Biochemist: The target is a DUF6950 domain-containing protein: MTELDDFVNARRAIPFEYFQHDCAHVAADWVKARTGHDALAPLRGEGAPLDGGSLLRALRFVRQAGGGADARASFIAAGEFLLGPARPGLTARRGDVVLARSGAKVGRVSGYSFGICTGAHVVAPGTDRLEFLPITSAEAAWSL

The starting binder is a nanobody, numbered sequentially rather than by an antibody scheme: EVQLVESGGGLVQAGGSLRLSCVASGITSLSKMTAWYRQPPGNERDWVATIVNDGTFYADSVKGRFTVSRDNAKNTLYLQMNSLEPEDTATYYCWDFRLRIWGQGTLVTVSS

Computed backbone of the complex, before any changes:
């Protein structure tokens, strides 16, 4: 899948920036590249969850999607509303969107990050560059 | 085959109110994340309101005037529209994020 390699290489050194280059937006950019559709479109617009670049408003959406569940379940629920039914993370194939359990470099606020399966890894935006997490960190996967 | 069916549209004078309903056909339940959209004559479909579990989100143009709600026992999504303005004239559609289908819509016309 050379499109994924080109996508990753073009973004490898872009620093993390909420609402421009974050785990949700990098994943959504990949979805748009593959399908032509903006997965985050339902969350955009004046008054919508992503309006105004408010991290608290965006996280409120995730909490509401989970209906009072923990962070893992809430992020999975949000992904299911936007991308459709999730598969188990260990079934991820190259090019799938993945929800991954993260470390210090990725997903510092919640402990979870959306990313893209490259095969043996999940790529997600870290502070200074894209980071590669082991595929064993994957909690959920979505085919495109 | 599952269908979403919107109802409750009609002609109303500015300042009036309407309540729209949306149901899914058959035994299928609406999901916990559902939304209302509207398409003004000759324009693109615009987002109006979303309900996700007990949380609600509204477009700025309708906030304070419209209320989205869901009655799980009746499997029905509602949009209560108050203080209607001519700019609210549109065909209103419901959208279920899990079912990923549109209904035929219900026309709301607000006269001045």
């Amino acid at each position: 899948m050379t499109e994924l390699d080109d996508f990753v290489n073009a973004r490898r050194a872009i620093p993390f920036e909420y609402f421009q280059h974050d785990c949700a937006h990098v994943a959504a950019d990949w979805v748009k590249a593959r399908t032509g559709h903006d997965a985050l479109a339902p969350l955009r617009g004046e008054g919508a969850p992503l309006d105004g670049g408010s991290l608290l408003r965006a996280l409120r959406f995730v909490r509401q999607a989970g209906g009072g569940a923990d962070a893992r379940a809430s992020f999975i629920a949000a992904g299911e509303f936007l991308l459709g039914p999730a598969r188990p993370g260990l079934t991820a194939r190259r090019g799938d969107v993945v929800l991954a359990r993260s470390g210090a470099k990725v997903g510092r606020v919640s402990g979870y990050s959306f990313g893209i399966c490259t095969g043996a890894h999940v790529v997600a935006p870290g502070t200074d560059r894209l980071e590669f997490l082991p595929i064993t960190s994957a909690e959920a996967a979505w085919s495109l | 085959e599952v269908q979403l069916v919107e109802s409750g549209g009609g002609l109303v004078q500015a300042g009036g109110s309407l309540r729209l309903s949306c149901v899914a056909s058959g035994i299928t339940s609406l999901s916990k994340m559902t939304a209302w959209y509207r398409q003004p004559p000759g324009n693109e479909r615009d987002w109006v309101a979303t309900i996700v579990n007990d949380g609600t989100f509204y477009a700025d143009s309708v906030k304070g005037r419209f209320t989205v709600s869901r009655d799980n026992a009746k499997n029905t999504l509602y949009l209560q529209m108050n203080s209607l303005e001519p700019e609210d004239t549109a065909t209103y559609y419901c959208w279920d994020f899990r079912l990923r289908i549109w209904g035929q819509g219900t026309l709301v016309t607000v006269s001045s």

Where do they meet?

Structural biologist: Across target helices and loops. The binder's M33, V52 and F57 surround target F61, while its M33 and F97 meet target F81. Its framework W47 and D60 lie along the target's E46 to A48 loop. These structures, and every verdict on whether a substitution helps or harms binding, are computed rather than measured.

Biochemist: If we make R98E in the binder, do we lose affinity?

Structural biologist: Yes, predicted affinity falls sharply. R98, in CDR3, only grazes target E80 and F81, yet the mutant has no reliable bound arrangement. Glutamate may be repelled by E80.

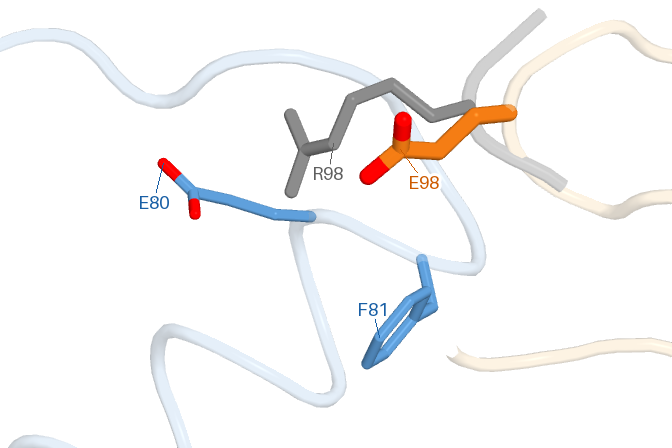
R98E beside target E80 and F81, with the old side chain gray, the new one orange and target residues blue. Dashes in these pictures mark polar contacts in a single prediction; the text goes by what most predictions agree on, which may be fewer bonds.

Biochemist: Does K32V/F57W/F97L do anything to binding at all?

Structural biologist: Yes, it greatly weakens predicted binding, leaving no convincing complex. Originally, K32 brushes target F81, F57 rests against target P49, R60 and F61, and F97 covers target P42 and F81. Two aromatic contacts change together, so no single substitution takes the blame.

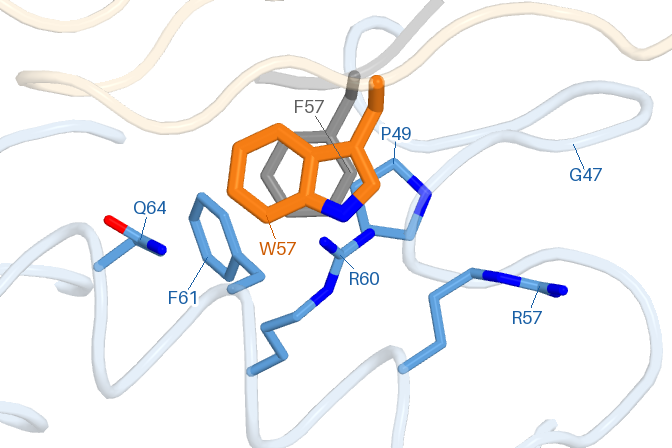
F57W near target P49, R60 and F61.

Biochemist: Is complex formation favoured or disfavoured by F57M?

Structural biologist: Strongly disfavoured in the prediction, with no dependable placement. A flexible methionine probably cannot replace this CDR2 ring's flat face against target P49, R60 and F61.

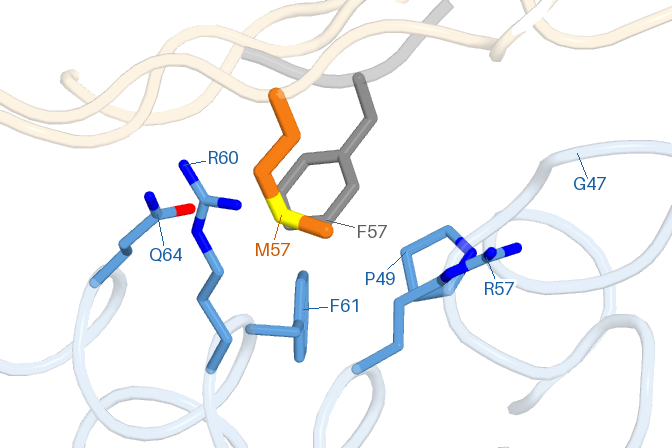
F57M near target P49, R60 and F61.

Biochemist: If we make D54Q, do we lose affinity?

Structural biologist: Yes, computed affinity drops steeply, and no clear binding mode remains. D54, in CDR2, hardly reaches target Q64, so its contacts don't explain this.

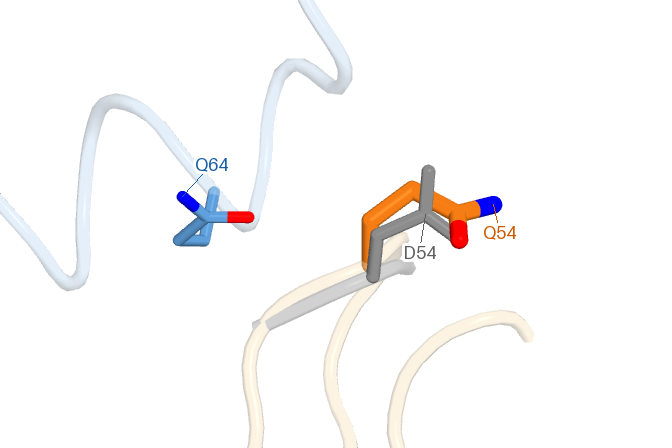
D54Q near target Q64, overlaid on the earlier pose.

Biochemist: Does F57L affect binding?

Structural biologist: Yes, modelled binding is much weaker, with no settled complex. Leucine is hydrophobic too, which suggests that target P49, R60 and F61 need phenylalanine's particular shape.

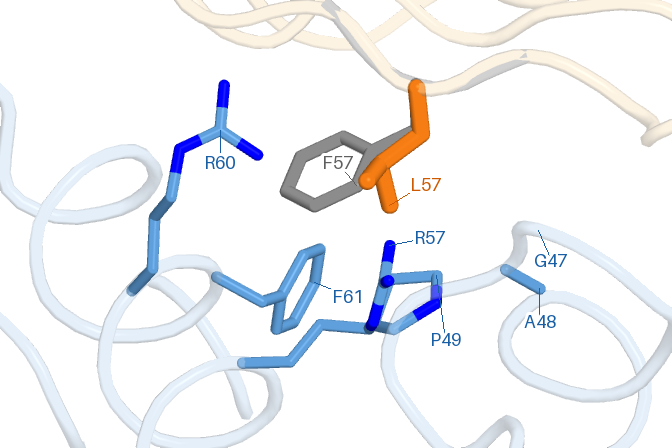
F57L near target P49, R60 and F61, overlaid on the earlier pose.

Biochemist: Is the complex favoured or disfavoured by G55Y?

Structural biologist: Heavily disfavoured, with no credible fit predicted. The G55 backbone hydrogen-bonds to target Q64, and tyrosine may distort a CDR2 turn that relies on glycine's flexibility.

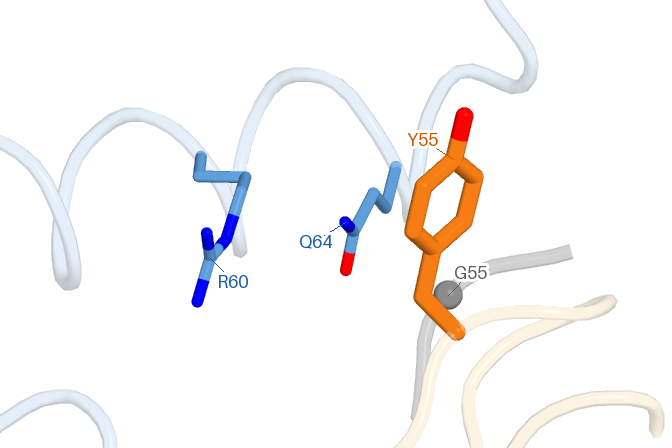
G55Y beside target R60 and Q64.

Biochemist: If we make R98K, do we lose affinity?

Structural biologist: No, we're predicted to gain it. Lysine settles against target F81, which arginine only skims, and keeps a positive charge that plausibly suits nearby target E80. This mutant replaces the starting design as the current lead.

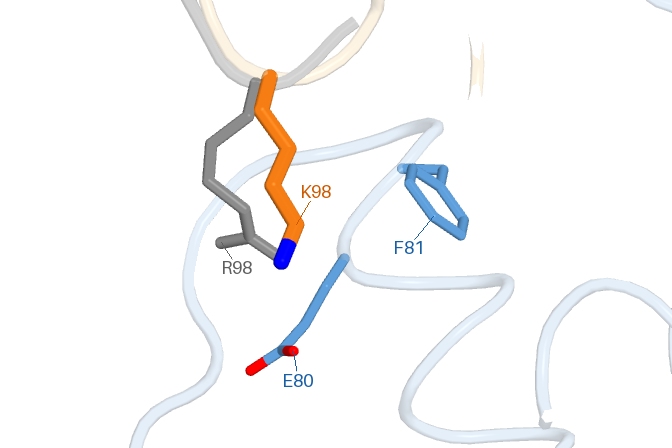
R98K beside target E80 and F81.

Biochemist: Does adding V52I do anything to binding?

Structural biologist: Yes, it severely weakens computed binding, and the placement becomes uncertain. V52, in CDR2, nestles against target F61, Q64 and A65, where an extra methyl group may not fit in this background.

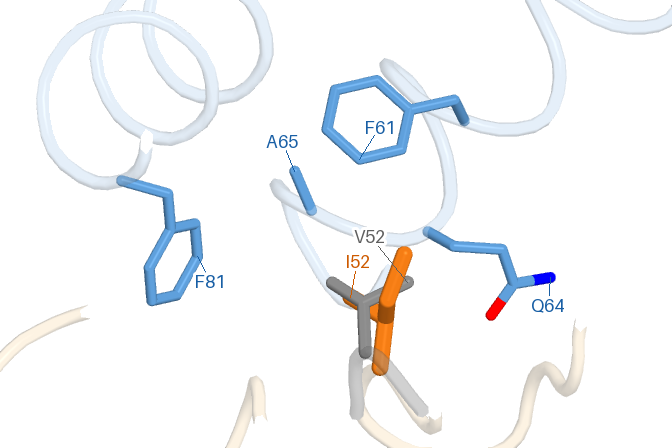
V52I among target F61, Q64, A65 and F81.

Biochemist: Is complex formation favoured or disfavoured by K32G/M33L/V52I?

Structural biologist: Favoured in the model, making this the current lead. In CDR1, G32 still brushes target F81, and L33 retains target F61 and F81. I52 keeps valine's partners and adds F81, while binder K98 and R100 lose their contacts with that residue. Since V52I alone does badly, the CDR1 substitutions may make room for it.

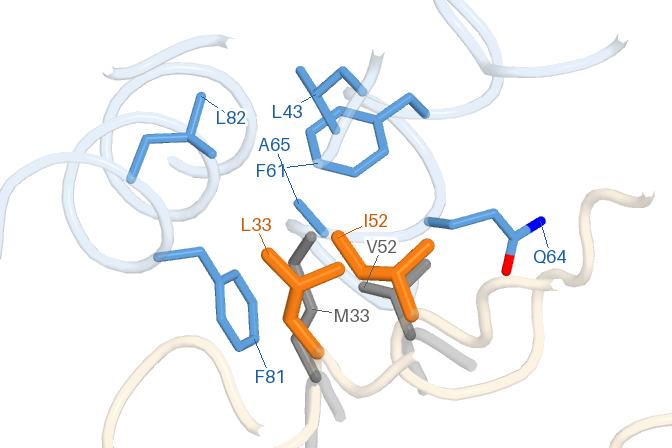
V52I and M33L near target F61, Q64, A65 and F81.

Biochemist: If we make T34N/N53R, do we lose affinity?

Structural biologist: No, expected affinity rises, and both substitutions carry forward. N53 hydrogen-bonds to the backbone of target Q64 and A65; R53 keeps only the A65 bond but lies against A65 and target F81. Binder I52 loses its Q64 contact. Position 34 makes no lasting contact either way, though its contribution cannot be separated out.

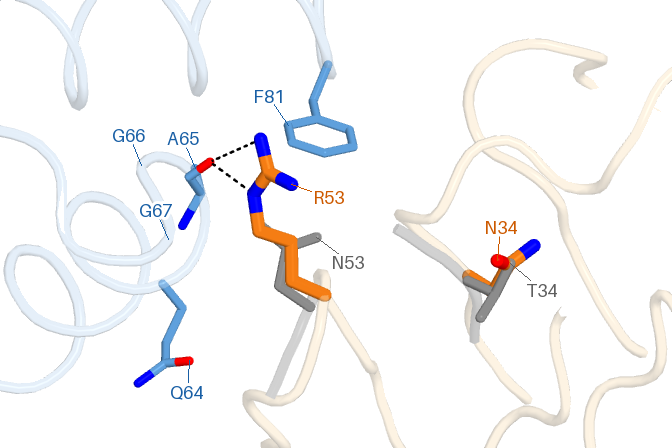
N53R and T34N with target Q64, A65 and F81.

Biochemist: Does L33Y change binding at all?

Structural biologist: Yes, predicted binding is far weaker, with no trustworthy complex. L33 fits against target F61 and F81, where tyrosine is probably too bulky or too polar.

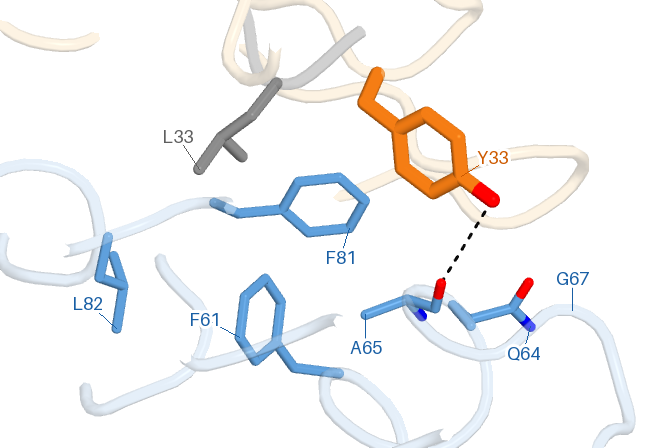
L33Y near target F61, F81 and L82.

Biochemist: Is the complex favoured or disfavoured by F97P?

Structural biologist: Favoured, by prediction, so this becomes the current lead. F97 by now leans on target P42 and L43, whereas proline merely grazes target F81. But binder L33 gains target L82, and binder Y37 and T50 hydrogen-bond to the backbone of target A41 and P42, respectively. Removing the ring may let the surfaces close together.

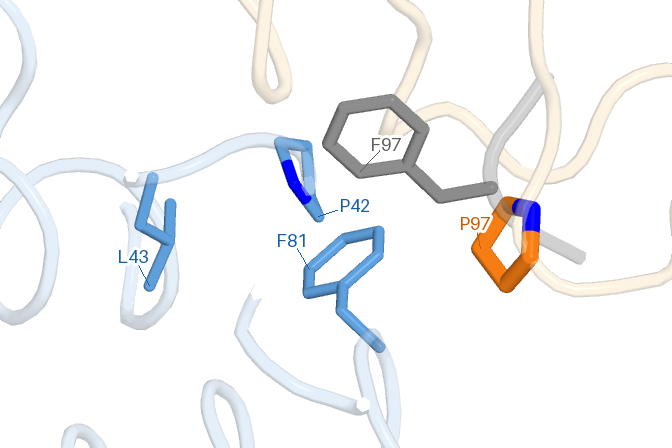
F97P near target P42, L43 and F81.

Biochemist: If we make I52V/P97F, do we lose affinity?

Structural biologist: Yes, modelled affinity falls a long way. V52 keeps isoleucine's partners and F97 regains target P42. However, binder L33, Y37 and W47 lose target L82, A41 and G45, respectively, and binder D60 approaches the like-charged target D51. The previous mutant implicates the restored ring, although valine may contribute.

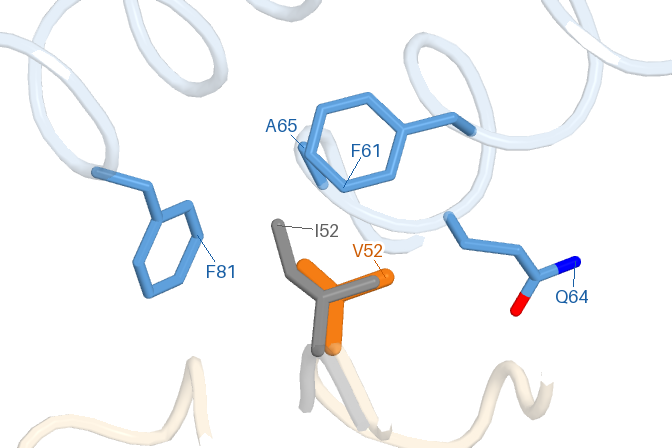
I52V among target F61, Q64, A65 and F81.

Biochemist: Does S31R/I52V do anything to binding?

Structural biologist: Yes, it weakens predicted binding drastically, leaving no defined fit. S31, in CDR1, only skims target F81, while I52 contacts target F61, Q64, A65 and F81. Added bulk at 31 or reduced packing at 52 could be responsible.

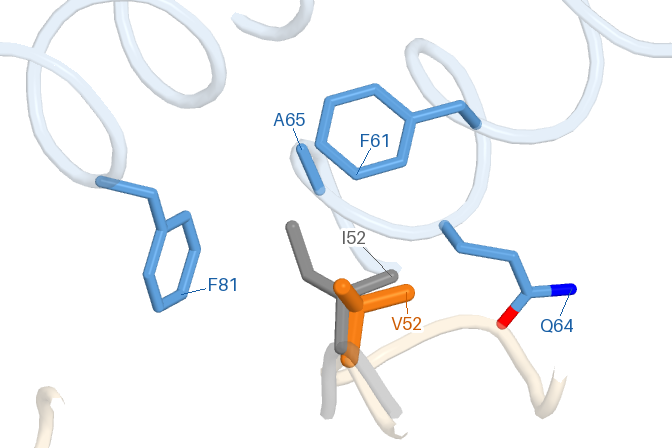
I52V near target F61, Q64, A65 and F81, overlaid on the earlier pose.

Biochemist: Is complex formation favoured or disfavoured by R53N?

Structural biologist: Strongly disfavoured, as computed. Asparagine preserves the hydrogen bond to target A65's backbone but loses the packing against A65 and target F81. With binder N34 still present, this isolates arginine's value, probably the reach of its long side chain.

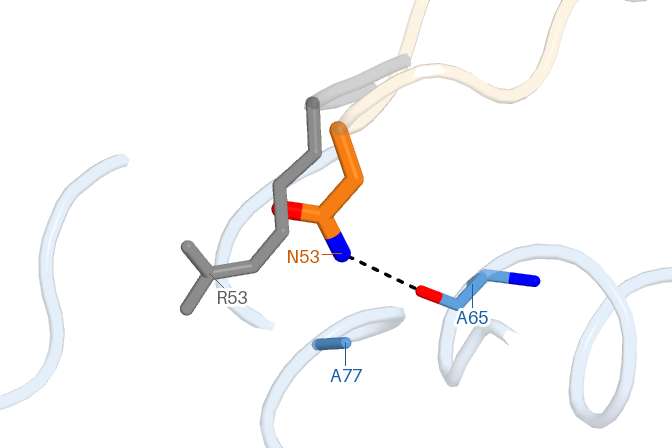
R53N near target A65 and A77, with the old binder overlaid on the new pose.

Biochemist: If we make S31L/R53L/G55H, do we lose affinity?

Structural biologist: Yes, expected affinity plunges, and no reliable complex emerges. S31 scarcely meets target F81, but R53 engages target A65 and F81, and G55 bonds to target Q64. Those last two positions are each sensitive alone, so either could explain it.

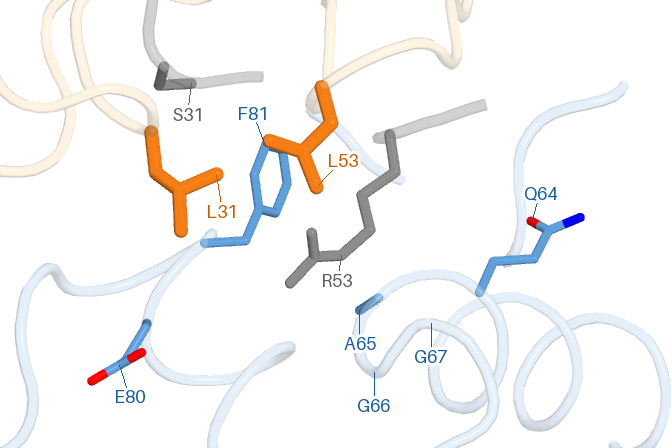
R53L and S31L near target A65, E80 and F81.

Biochemist: Does R53V affect binding?

Structural biologist: Yes, predicted binding is far weaker, without a convincing placement. Short, branched valine probably cannot span target A65 and F81 as arginine does.

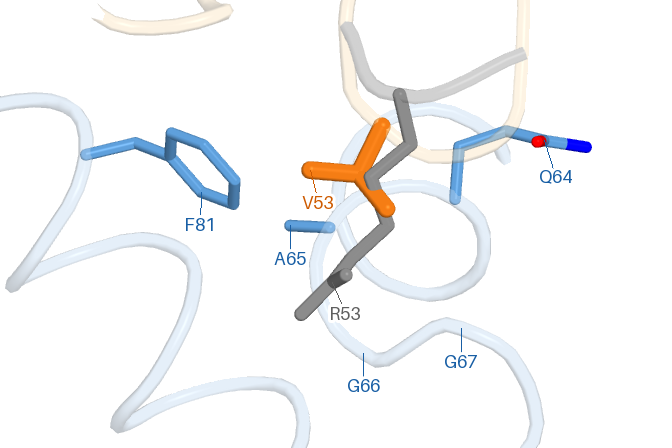
R53V near target A65 and F81, overlaid on the earlier pose.

Biochemist: Which design comes out best overall?

Structural biologist: The one carrying K32G/M33L/T34N/V52I/N53R/F97P/R98K, which has a confidently modelled interface and is predicted to bind far better than the start: EVQLVESGGGLVQAGGSLRLSCVASGITSLSGLNAWYRQPPGNERDWVATIIRDGTFYADSVKGRFTVSRDNAKNTLYLQMNSLEPEDTATYYCWDPKLRIWGQGTLVTVSS

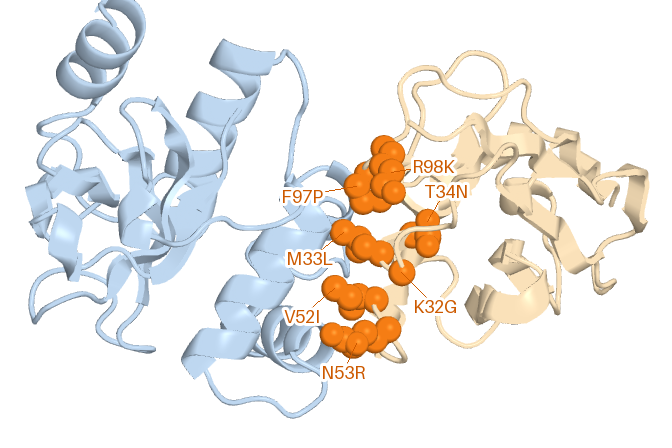
The whole final complex, with the target pale blue, the binder pale orange and side chains that differ from the start as orange spheres.

Biochemist: So what does this target want from a binder?

Structural biologist: The predictions favour aliphatic packing on target F61 and F81 from binder L33 and I52, introduced together with G32. They favour phenylalanine at binder position 57, a long arginine at 53 and glycine at 55, with the backbones of binder G55 and T56 bonding to target Q64 and R60. In CDR3, they prefer lysine at 98 and a compact proline at 97, which seems to let binder Y37 and T50 reach the target backbone. Binder W47 and D60 hold the target loop around E46, and binder W95 rests on target P42.

They argue against methionine or leucine at binder position 57, tyrosine at 33 or 55, short side chains at 53, glutamine at 54 and glutamate at 98. They also warn against enlarging position 52 alone, since isoleucine is favoured there only alongside the CDR1 substitutions.